# Substitutions in an Antibody Fv Against a PucR Helix-Turn-Helix Protein

The target was a PucR C-terminal helix-turn-helix domain-containing protein from Mycobacteriaceae.

Target sequence: MALEAPEQRDSNVRVFDDSMLGIAAVSAPEVTRKLSEITLGPFNALPSDERLILSETFAVWLDHNGSISEAAAALFCHPNTVRNRLRRIEEHTGRSLTAPRELAELCLAFEIAKRTAS

Starting Fv, numbered sequentially along each chain: VH: EVQLVESGAEVKKPGSSVKVSCKASGGTFSKYIITWVRQAPGQGLEWVGGFSLVYRTANYAQKFQGRVTITADESTSTAYMELTSLTSEDTAVYYCARMEWTEDIYYAPWGQGTLVTVSS VL: DIQLTQSPSSLSASVGDRVTITCQASQDIESAINWYQQKPGKAPNLLIYDASSLQTGVPSRFRGSGSGTDFTFTISSLQPEDIATYYCQQDYRRKWTFGQGTRLEIK

Backbone model:
């Protein structure tokens, strides 16, 4: 599943993730952690099981270029479930998935959060 | 309009394997979930597992993990479920179903079921 | 795994009666509940998806409601052809489960 984890890092070569978001996330940990906290503040106050399912849904939706129906198939759920979860992300972050700059902030924030979680 | 036709009934010995097929006609096979549900005589429905054609990956119920493999062949519009190490508790009708949706419509055609009997 | 508990396990009712079946999930599953009808000797047939959405071609006497952990399926006026076993099923996440089923008979 595309959401489970980034590619495993077995060596120093793998520390340099091909994704630009991944590179940014590991380049300045103190700054990037603060940026993620600012963006995801209210979201981070949610119960852990809720945060997990929303984060997973967002990542899968991104992996499928914003396709609700493809994300639903990948998550084994109905498209309306994906829609509802994405709307809840917008509600808890105050950012719109249809506003390109706000989406970019969310993408970076979630990538930082993923890489700083133990 | 989409029709799912499953393979015929099978009688198997304990310890063997069975491979049930599910052929779709009247639609595309990619972009959907193919799932398998079984029903032992006089019992309820039990989800076995499913295959996401989008991700080309499978999810299985924990009870069947390690014994079941679900695959699909898009060129023939056919999905397969193989169950290994059979016991008499695996005697059931095995249904395939396709979960297909657009934003406004949810299609859930089911196959006619395949009876698998495991007896010594 | 998410457990689904249906109540009752069986019931008898008269034509014209309102029938109610409940389904309780072991955790919050939002609206990710589907309801199936299975007549003897036949494959299951989807009636309701996403807790309350009526499948195309399904008579309007069938309704679903609920969210979170508690879900309800209702037949507003029971008809003779509604003799069947009814199942709830969750599709909240990667692994699906069914309720035990509710066998409905008509007096």
């Amino acid at each position: 599943m595309a959401l489970e984890a980034p590619e495993q890092r077995d060596s120093n070569v793998r520390v340099f993730d091909d994704s630009m978001l991944g590179i940014a996330a590991v380049s300045a940990p103190e700054v990037t952690r603060k940026l993620s906290e600012i963006t995801l503040g209210p979201f981070n106050a949610l119960p852990s099981d809720e945060r997990l399912i929303l984060s997973e849904t967002f990542a899968v939706w991104l992996d499928h270029n914003g396709s609700i129906s493809e994300a639903a198939a990948a998550l084994f759920c109905h498209p309306n479930t994906v829609r509802n979860r994405l709307r809840r992300i917008e509600e808890h972050t105050g950012r719109s998935l249809t506003a390109p700059r706000e989406l970019a902030e969310l993408c970076l924030a979630f990538e930082i959060a993923k890489r700083t979680a133990s | 309009e989409v029709q799912l036709v499953e393979s015929g009934a099978e009688v198997k010995k304990p310890g063997s394997s069975v491979k049930v097929s599910c052929k779709a006609s009247g639609g595309t096979f990619s972009k959907y979930i193919i799932t398998w549900v079984r029903q032992a005589p006089g019992q309820g429905l039990e989800w076995v597992g499913g295959f996401s054609l989008v991700y080309r990956t499978a999810n299985y119920a924990q009870k069947f993990q390690g014994r079941v493999t679900i695959t699909a062949d898009e060129s023939t519009s056919t999905a397969y479920m193989e169950l290994t190490s059979l016991t008499s508790e695996d005697t059931a009708v095995y249904y395939c179903a396709r979960m297909e949706w657009t934003e406004d419509i949810y299609y859930a055609p089911w196959g006619q079921g395949t009876l698998v009997t495991v007896s010594s | 795994d998410i457990q689904l508990t249906q109540s009752p396990s069986s019931l008898s009712a008269s034509v014209g009666d309102r029938v109610t079946i409940t389904c309780q999930a072991s955790q919050d599953i939002e609206s990710a509940i589907n309801w199936y009808q299975q007549k003897p000797g036949k494959a299951p047939n989807l009636l309701i998806y996403d807790a309350s959405s009526l499948q195309t071609g399904v008579p309007s006497r069938f309704r679903g409601s609920g969210s979170g952990t508690d879900f309800t399926f209702t037949i507003s006026s029971l008809q003779p052809e509604d003799i069947a076993t009814y199942y709830c099923q969750q599709d909240y996440r990667r692994k699906w489960t069914f309720g035990q089923g509710t066998r409905l008979e008509i007096k």

All structures and binding changes described here were computed, and none was observed experimentally.

## 1. Light-chain Asp91Ser + Tyr92Ile

In CDR-L3, Asp91 grazed target Phe76, Cys77 and His78, while Tyr92 packed against target Ile53 and made a backbone hydrogen bond to Arg85. All told, the variant was predicted to bind far more weakly and was dropped. It could not be docked with confidence, and the loss could not be assigned to either substitution.

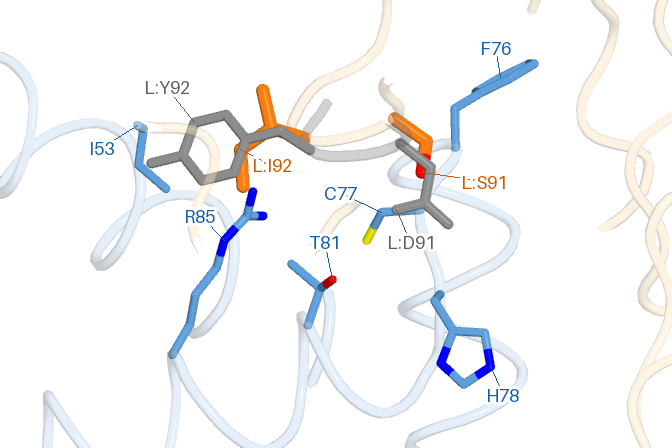
Light-chain Asp91Ser + Tyr92Ile near target Ile53, Phe76 and Arg85, with old side chains gray, new ones orange and target residues blue. Each close-up shows one of several predicted models, with close polar atoms joined by dashes; only those that persist from model to model count as bonds in the text.

## 2. Light-chain Ala32Pro

Ala32, in CDR-L1, lightly touched target Thr81. Relative to the parent sequence, proline reduced predicted binding and was not kept. No reliable pose emerged. Proline restricts the backbone and lacks an amide hydrogen, so it may have distorted the loop.

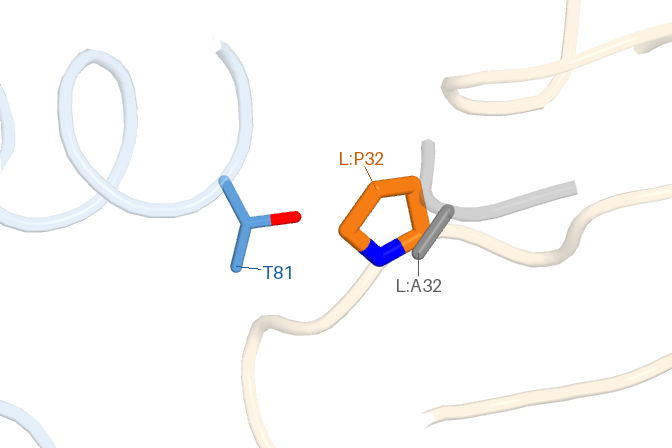
Light-chain Ala32Pro beside target Thr81.

## 3. Light-chain Tyr49Thr

Framework residue Tyr49 packed against target His78. With threonine here, the result was an improvement in predicted binding, and this variant became the parent sequence.

Thr49 still reached His78. Heavy-chain Tyr106 gained packing on target Pro79, light-chain Asp91 packed on target Cys77, and light-chain Arg94 formed a backbone-to-backbone hydrogen bond with target Leu75. Removing the bulky ring may have let the neighboring loops settle closer.

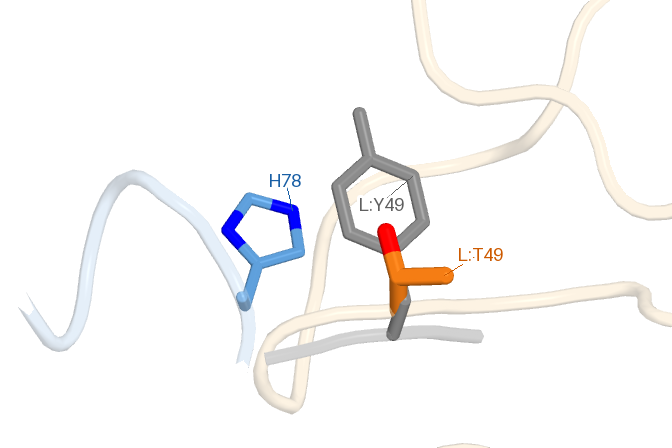
Light-chain Tyr49Thr beside target His78.

## 4. Heavy-chain Val54Arg

Val54, in CDR-H2, rested against target Glu70 and Ala73. Arginine made essentially no difference to predicted binding, so valine stayed.

Arg54 formed a salt bridge with Glu70, while heavy-chain Tyr55 and Trp101 gained hydrogen bonds to target Glu70 and the Ser69 backbone, respectively. Light-chain Asp91 lost its packing on target Cys77. The cost of stripping water from polar groups, together with the lost packing, may have offset the new bonds.

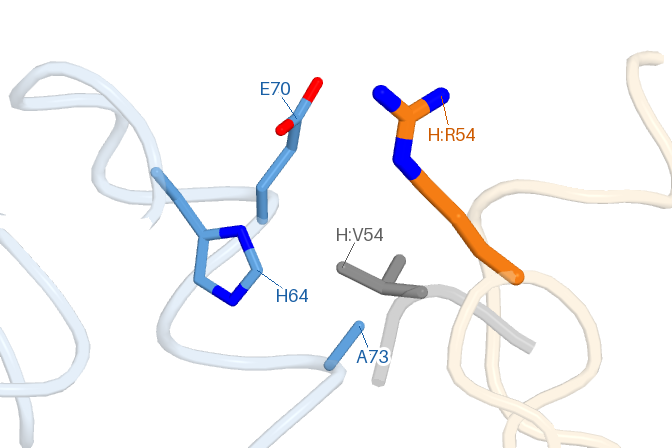
Heavy-chain Val54Arg near target His64, Glu70 and Ala73.

## 5. Heavy-chain Met99Phe + light-chain Ser31Asn

Met99, in CDR-H3, had no persistent target contact, and Ser31, in CDR-L1, only brushed target Asn84. Versus the parent sequence, the variant was predicted to bind better, and both substitutions were carried forward.

Phe99 also made no steady contact, and Asn31 still only brushed Asn84. The contacts did not explain the gain, and neither substitution was tested alone.

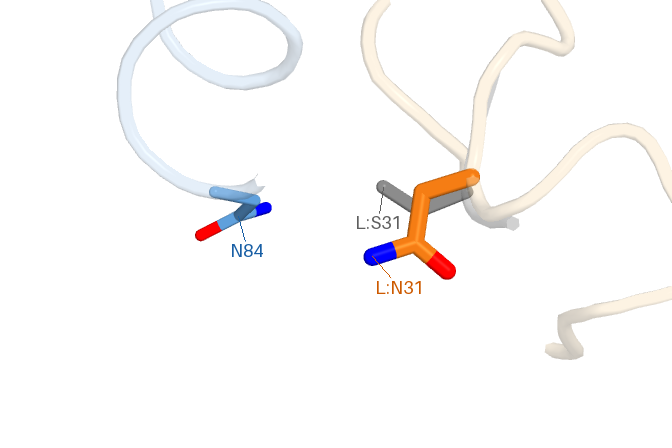
Light-chain Ser31Asn beside target Asn84.

## 6. Light-chain Lys95His

Lys95, in CDR-L3, made no lasting contact with the target. The histidine variant was predicted to bind more weakly and was set aside.

His95 did not engage the target either. Light-chain Tyr92 and Arg94 gained packing on target Thr81 and Phe76, respectively, but heavy-chain Trp47 came away from Phe76. Light-chain Glu30 lost its salt bridge to target Arg85, as did light-chain Arg93 to target Glu56. Lys95 may therefore have helped position its neighbors.

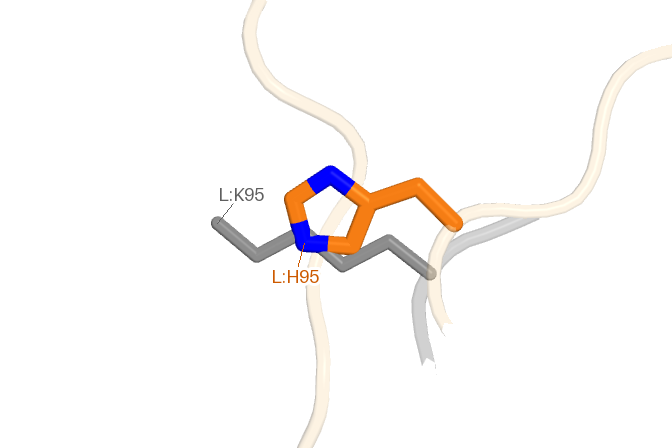
Light-chain Lys95His, with no target residue close enough to be drawn.

## 7. Light-chain Arg93Ala

Arg93, in CDR-L3, packed on target Ile53 and formed a salt bridge with Glu56. Trimming it to alanine lowered predicted binding, so arginine was retained.

Ala93 merely grazed target Phe76 and Arg85. Light-chain Tyr92 picked up contacts with target Thr81 and Arg88, but the links from heavy-chain Trp47 to Phe76, light-chain Glu30 to Arg85 and light-chain Arg94 to the target Leu75 backbone disappeared. Arginine probably suited this helix by supplying both a long aliphatic stem and a positive tip.

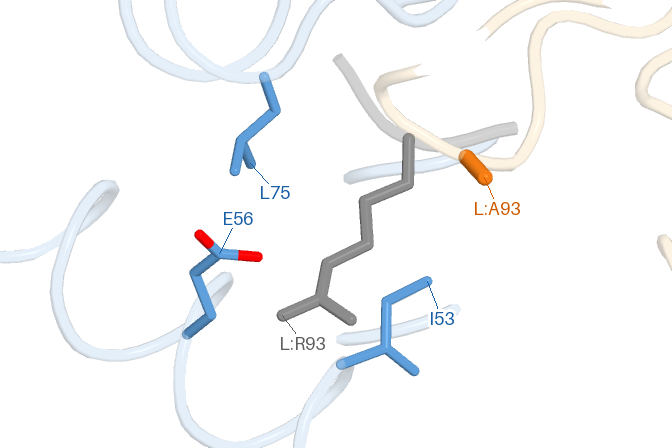
Light-chain Arg93Ala near target Ile53, Glu56 and Leu75.

## 8. Light-chain Glu30Val

Glu30, in CDR-L1, formed salt bridges with target Arg85 and Arg88. Introducing valine brought a predicted loss of binding, and the parent sequence stood.

Val30 made only slight contact with target Asn84. Light-chain Arg93 also lost its salt bridge to target Glu56, and light-chain Arg94 its backbone bond to target Leu75. A nonpolar side chain could not pair with the arginines, which likely loosened this side of the interface.

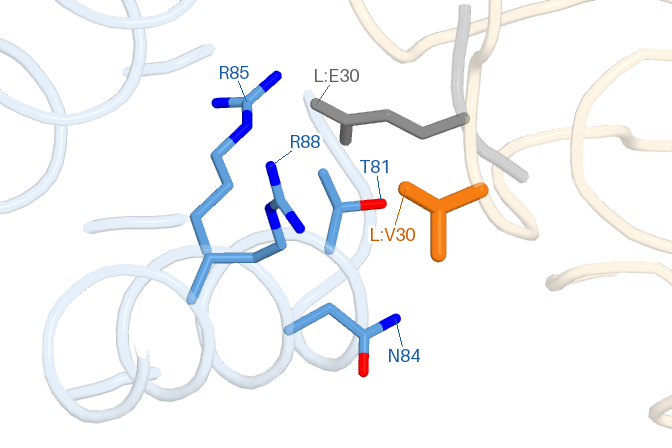
Light-chain Glu30Val near target Asn84, Arg85 and Arg88.

## 9. Heavy-chain Thr57Val

Thr57, in CDR-H2, just reached target Phe76. The computed outcome was no real difference in binding, and threonine remained. The similarly shaped Val57 made the same glancing contact, suggesting that the hydroxyl mattered little.

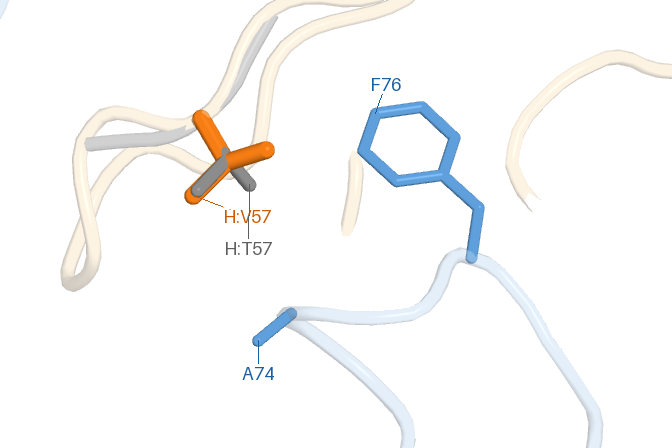
Heavy-chain Thr57Val near target Ala74 and Phe76, with the old binder overlaid on the new pose.

## 10. Heavy-chain Trp101Gly + Tyr106Ser

In CDR-H3, Trp101 lay against target Ala72, Ala73 and Pro79, and Tyr106 against target His78. Versus the parent sequence, the variant was predicted to bind far worse and was discarded.

Gly101 only skimmed target Ser69 and Pro79, and Ser106 held no steady contact. Light-chain Thr49 gained packing on His78, but heavy-chain Trp47 lost target Phe76. Removing the aromatic rings probably uncovered much nonpolar surface, although their individual contributions were not separated.

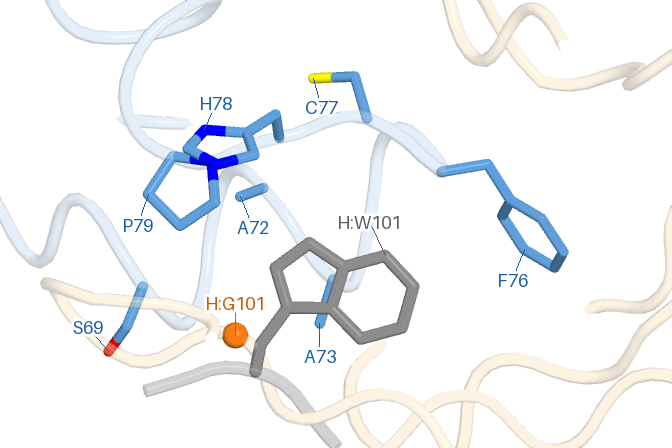
Heavy-chain Trp101Gly near target Ala72, Ala73 and Pro79.

## 11. Heavy-chain Phe51Leu + Ser52Ile

In CDR-H2, Phe51 was in marginal contact with target Phe76, while Ser52 packed against it. Overall, the variant was predicted to bind much more weakly and was not adopted.

Leu51 remained marginal, and Ile52 packed on both Ala73 and Phe76 of the target, so the contacts offered no clear explanation. Isoleucine may have crowded the site, or leucine may have supported the loop less well.

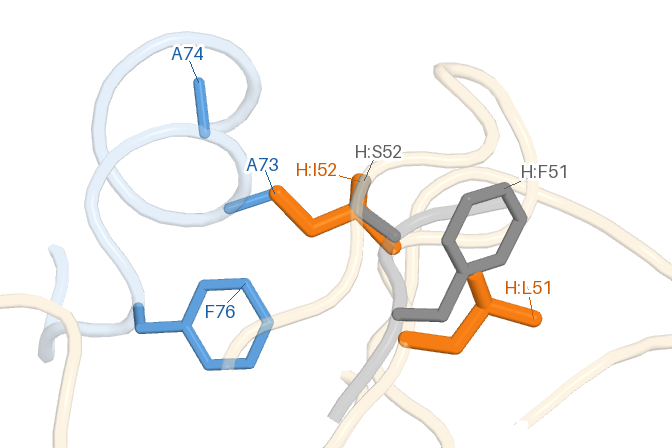
Heavy-chain Phe51Leu + Ser52Ile near target Ala73, Ala74 and Phe76.

## 12. Heavy-chain Tyr55Ser

Tyr55, in CDR-H2, packed against target His64 and Ala74. Serine improved predicted binding, and this variant became the parent sequence.

Ser55 kept the Ala74 contact and gave up His64. The contacts alone did not account for the gain, though the large ring may have fitted awkwardly here.

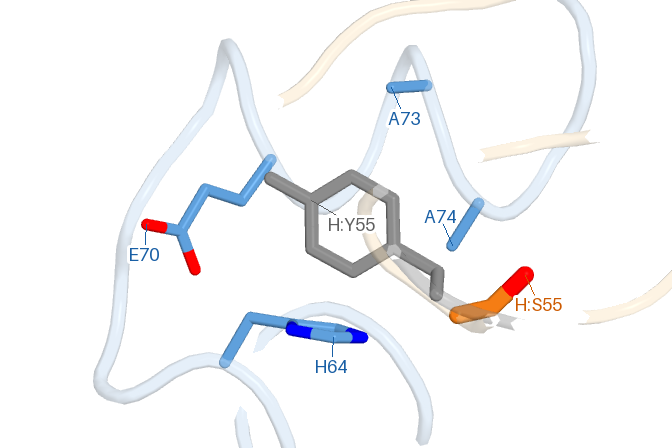
Heavy-chain Tyr55Ser near target His64 and Ala74.

## 13. Heavy-chain Gly50Tyr

Gly50, in CDR-H2, made only faint contact with target Phe76. Placing tyrosine there resulted in a large predicted loss of binding, so glycine was kept.

Tyr50 packed on Phe76, but heavy-chain Asn59 lost its own packing there, and heavy-chain Tyr106 lost target Pro79. The added ring probably took up space that Phe76 needed and shifted the surrounding contacts.

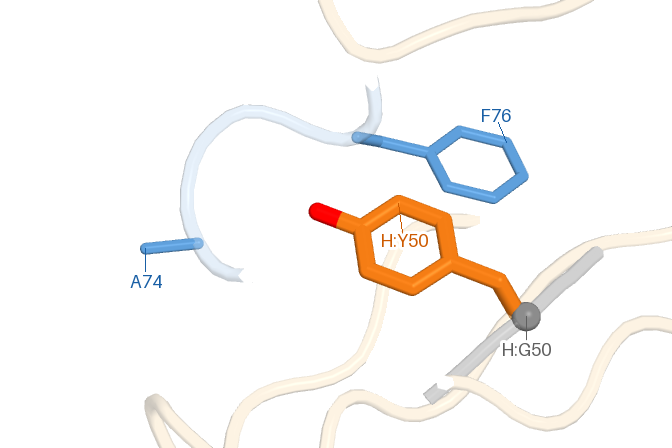
Heavy-chain Gly50Tyr near target Ala74 and Phe76.

## 14. Heavy-chain Asp104Glu

Asp104, in CDR-H3, formed a salt bridge with target Arg83. Glutamate left predicted binding about the same, and aspartate stayed. Glu104 had no stable target contact, suggesting that this salt bridge contributed little.

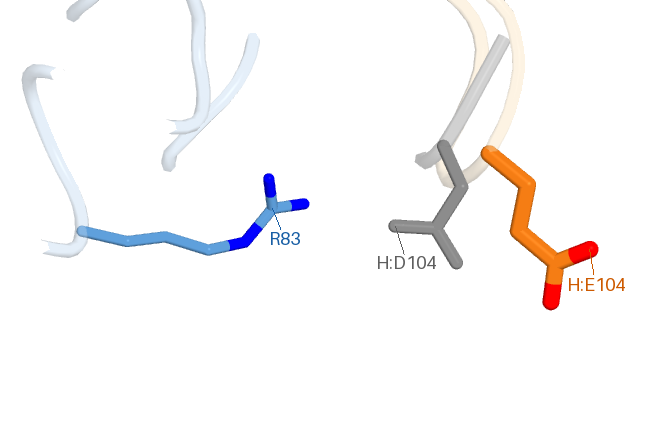
Heavy-chain Asp104Glu beside target Arg83.

## The final design and what the target favors

The best design carried heavy-chain Tyr55Ser + Met99Phe and light-chain Ser31Asn + Tyr49Thr. It had a confidently modelled interface and was predicted to bind far better than the starting Fv.

Final sequence: VH: EVQLVESGAEVKKPGSSVKVSCKASGGTFSKYIITWVRQAPGQGLEWVGGFSLVSRTANYAQKFQGRVTITADESTSTAYMELTSLTSEDTAVYYCARFEWTEDIYYAPWGQGTLVTVSS VL: DIQLTQSPSSLSASVGDRVTITCQASQDIENAINWYQQKPGKAPNLLITDASSLQTGVPSRFRGSGSGTDFTFTISSLQPEDIATYYCQQDYRRKWTFGQGTRLEIK

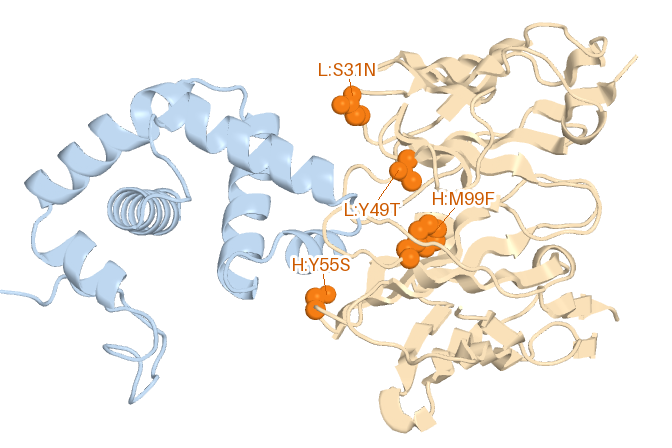
The final complex, with the target pale blue, the binder pale orange and side chains that differ from the start as orange spheres.

The predictions favored a snug pocket for target Phe76, lined by heavy-chain Ile33, Trp47, Ser52 and Asn59 and light-chain Trp96, with glycine leaving room at heavy-chain position 50. They also favored keeping the aromatic pair of heavy-chain Trp101 and Tyr106 over target Ala72, Ala73, His78 and Pro79.

Charge mattered most on the light chain, where the predictions preferred acidic Glu30 facing target Arg85 and Arg88, and basic Arg93 facing target Ile53 and Glu56. Gaining a salt bridge at heavy-chain position 54 or losing one at 104 made little predicted difference. Small polar residues were preferred to tyrosine at light-chain position 49 and heavy-chain position 55.

The predictions argued against added bulk beside target Phe76, proline at light-chain position 32 and histidine at light-chain position 95. They also disfavored the paired substitutions tried at light-chain positions 91 and 92 and heavy-chain positions 51 and 52.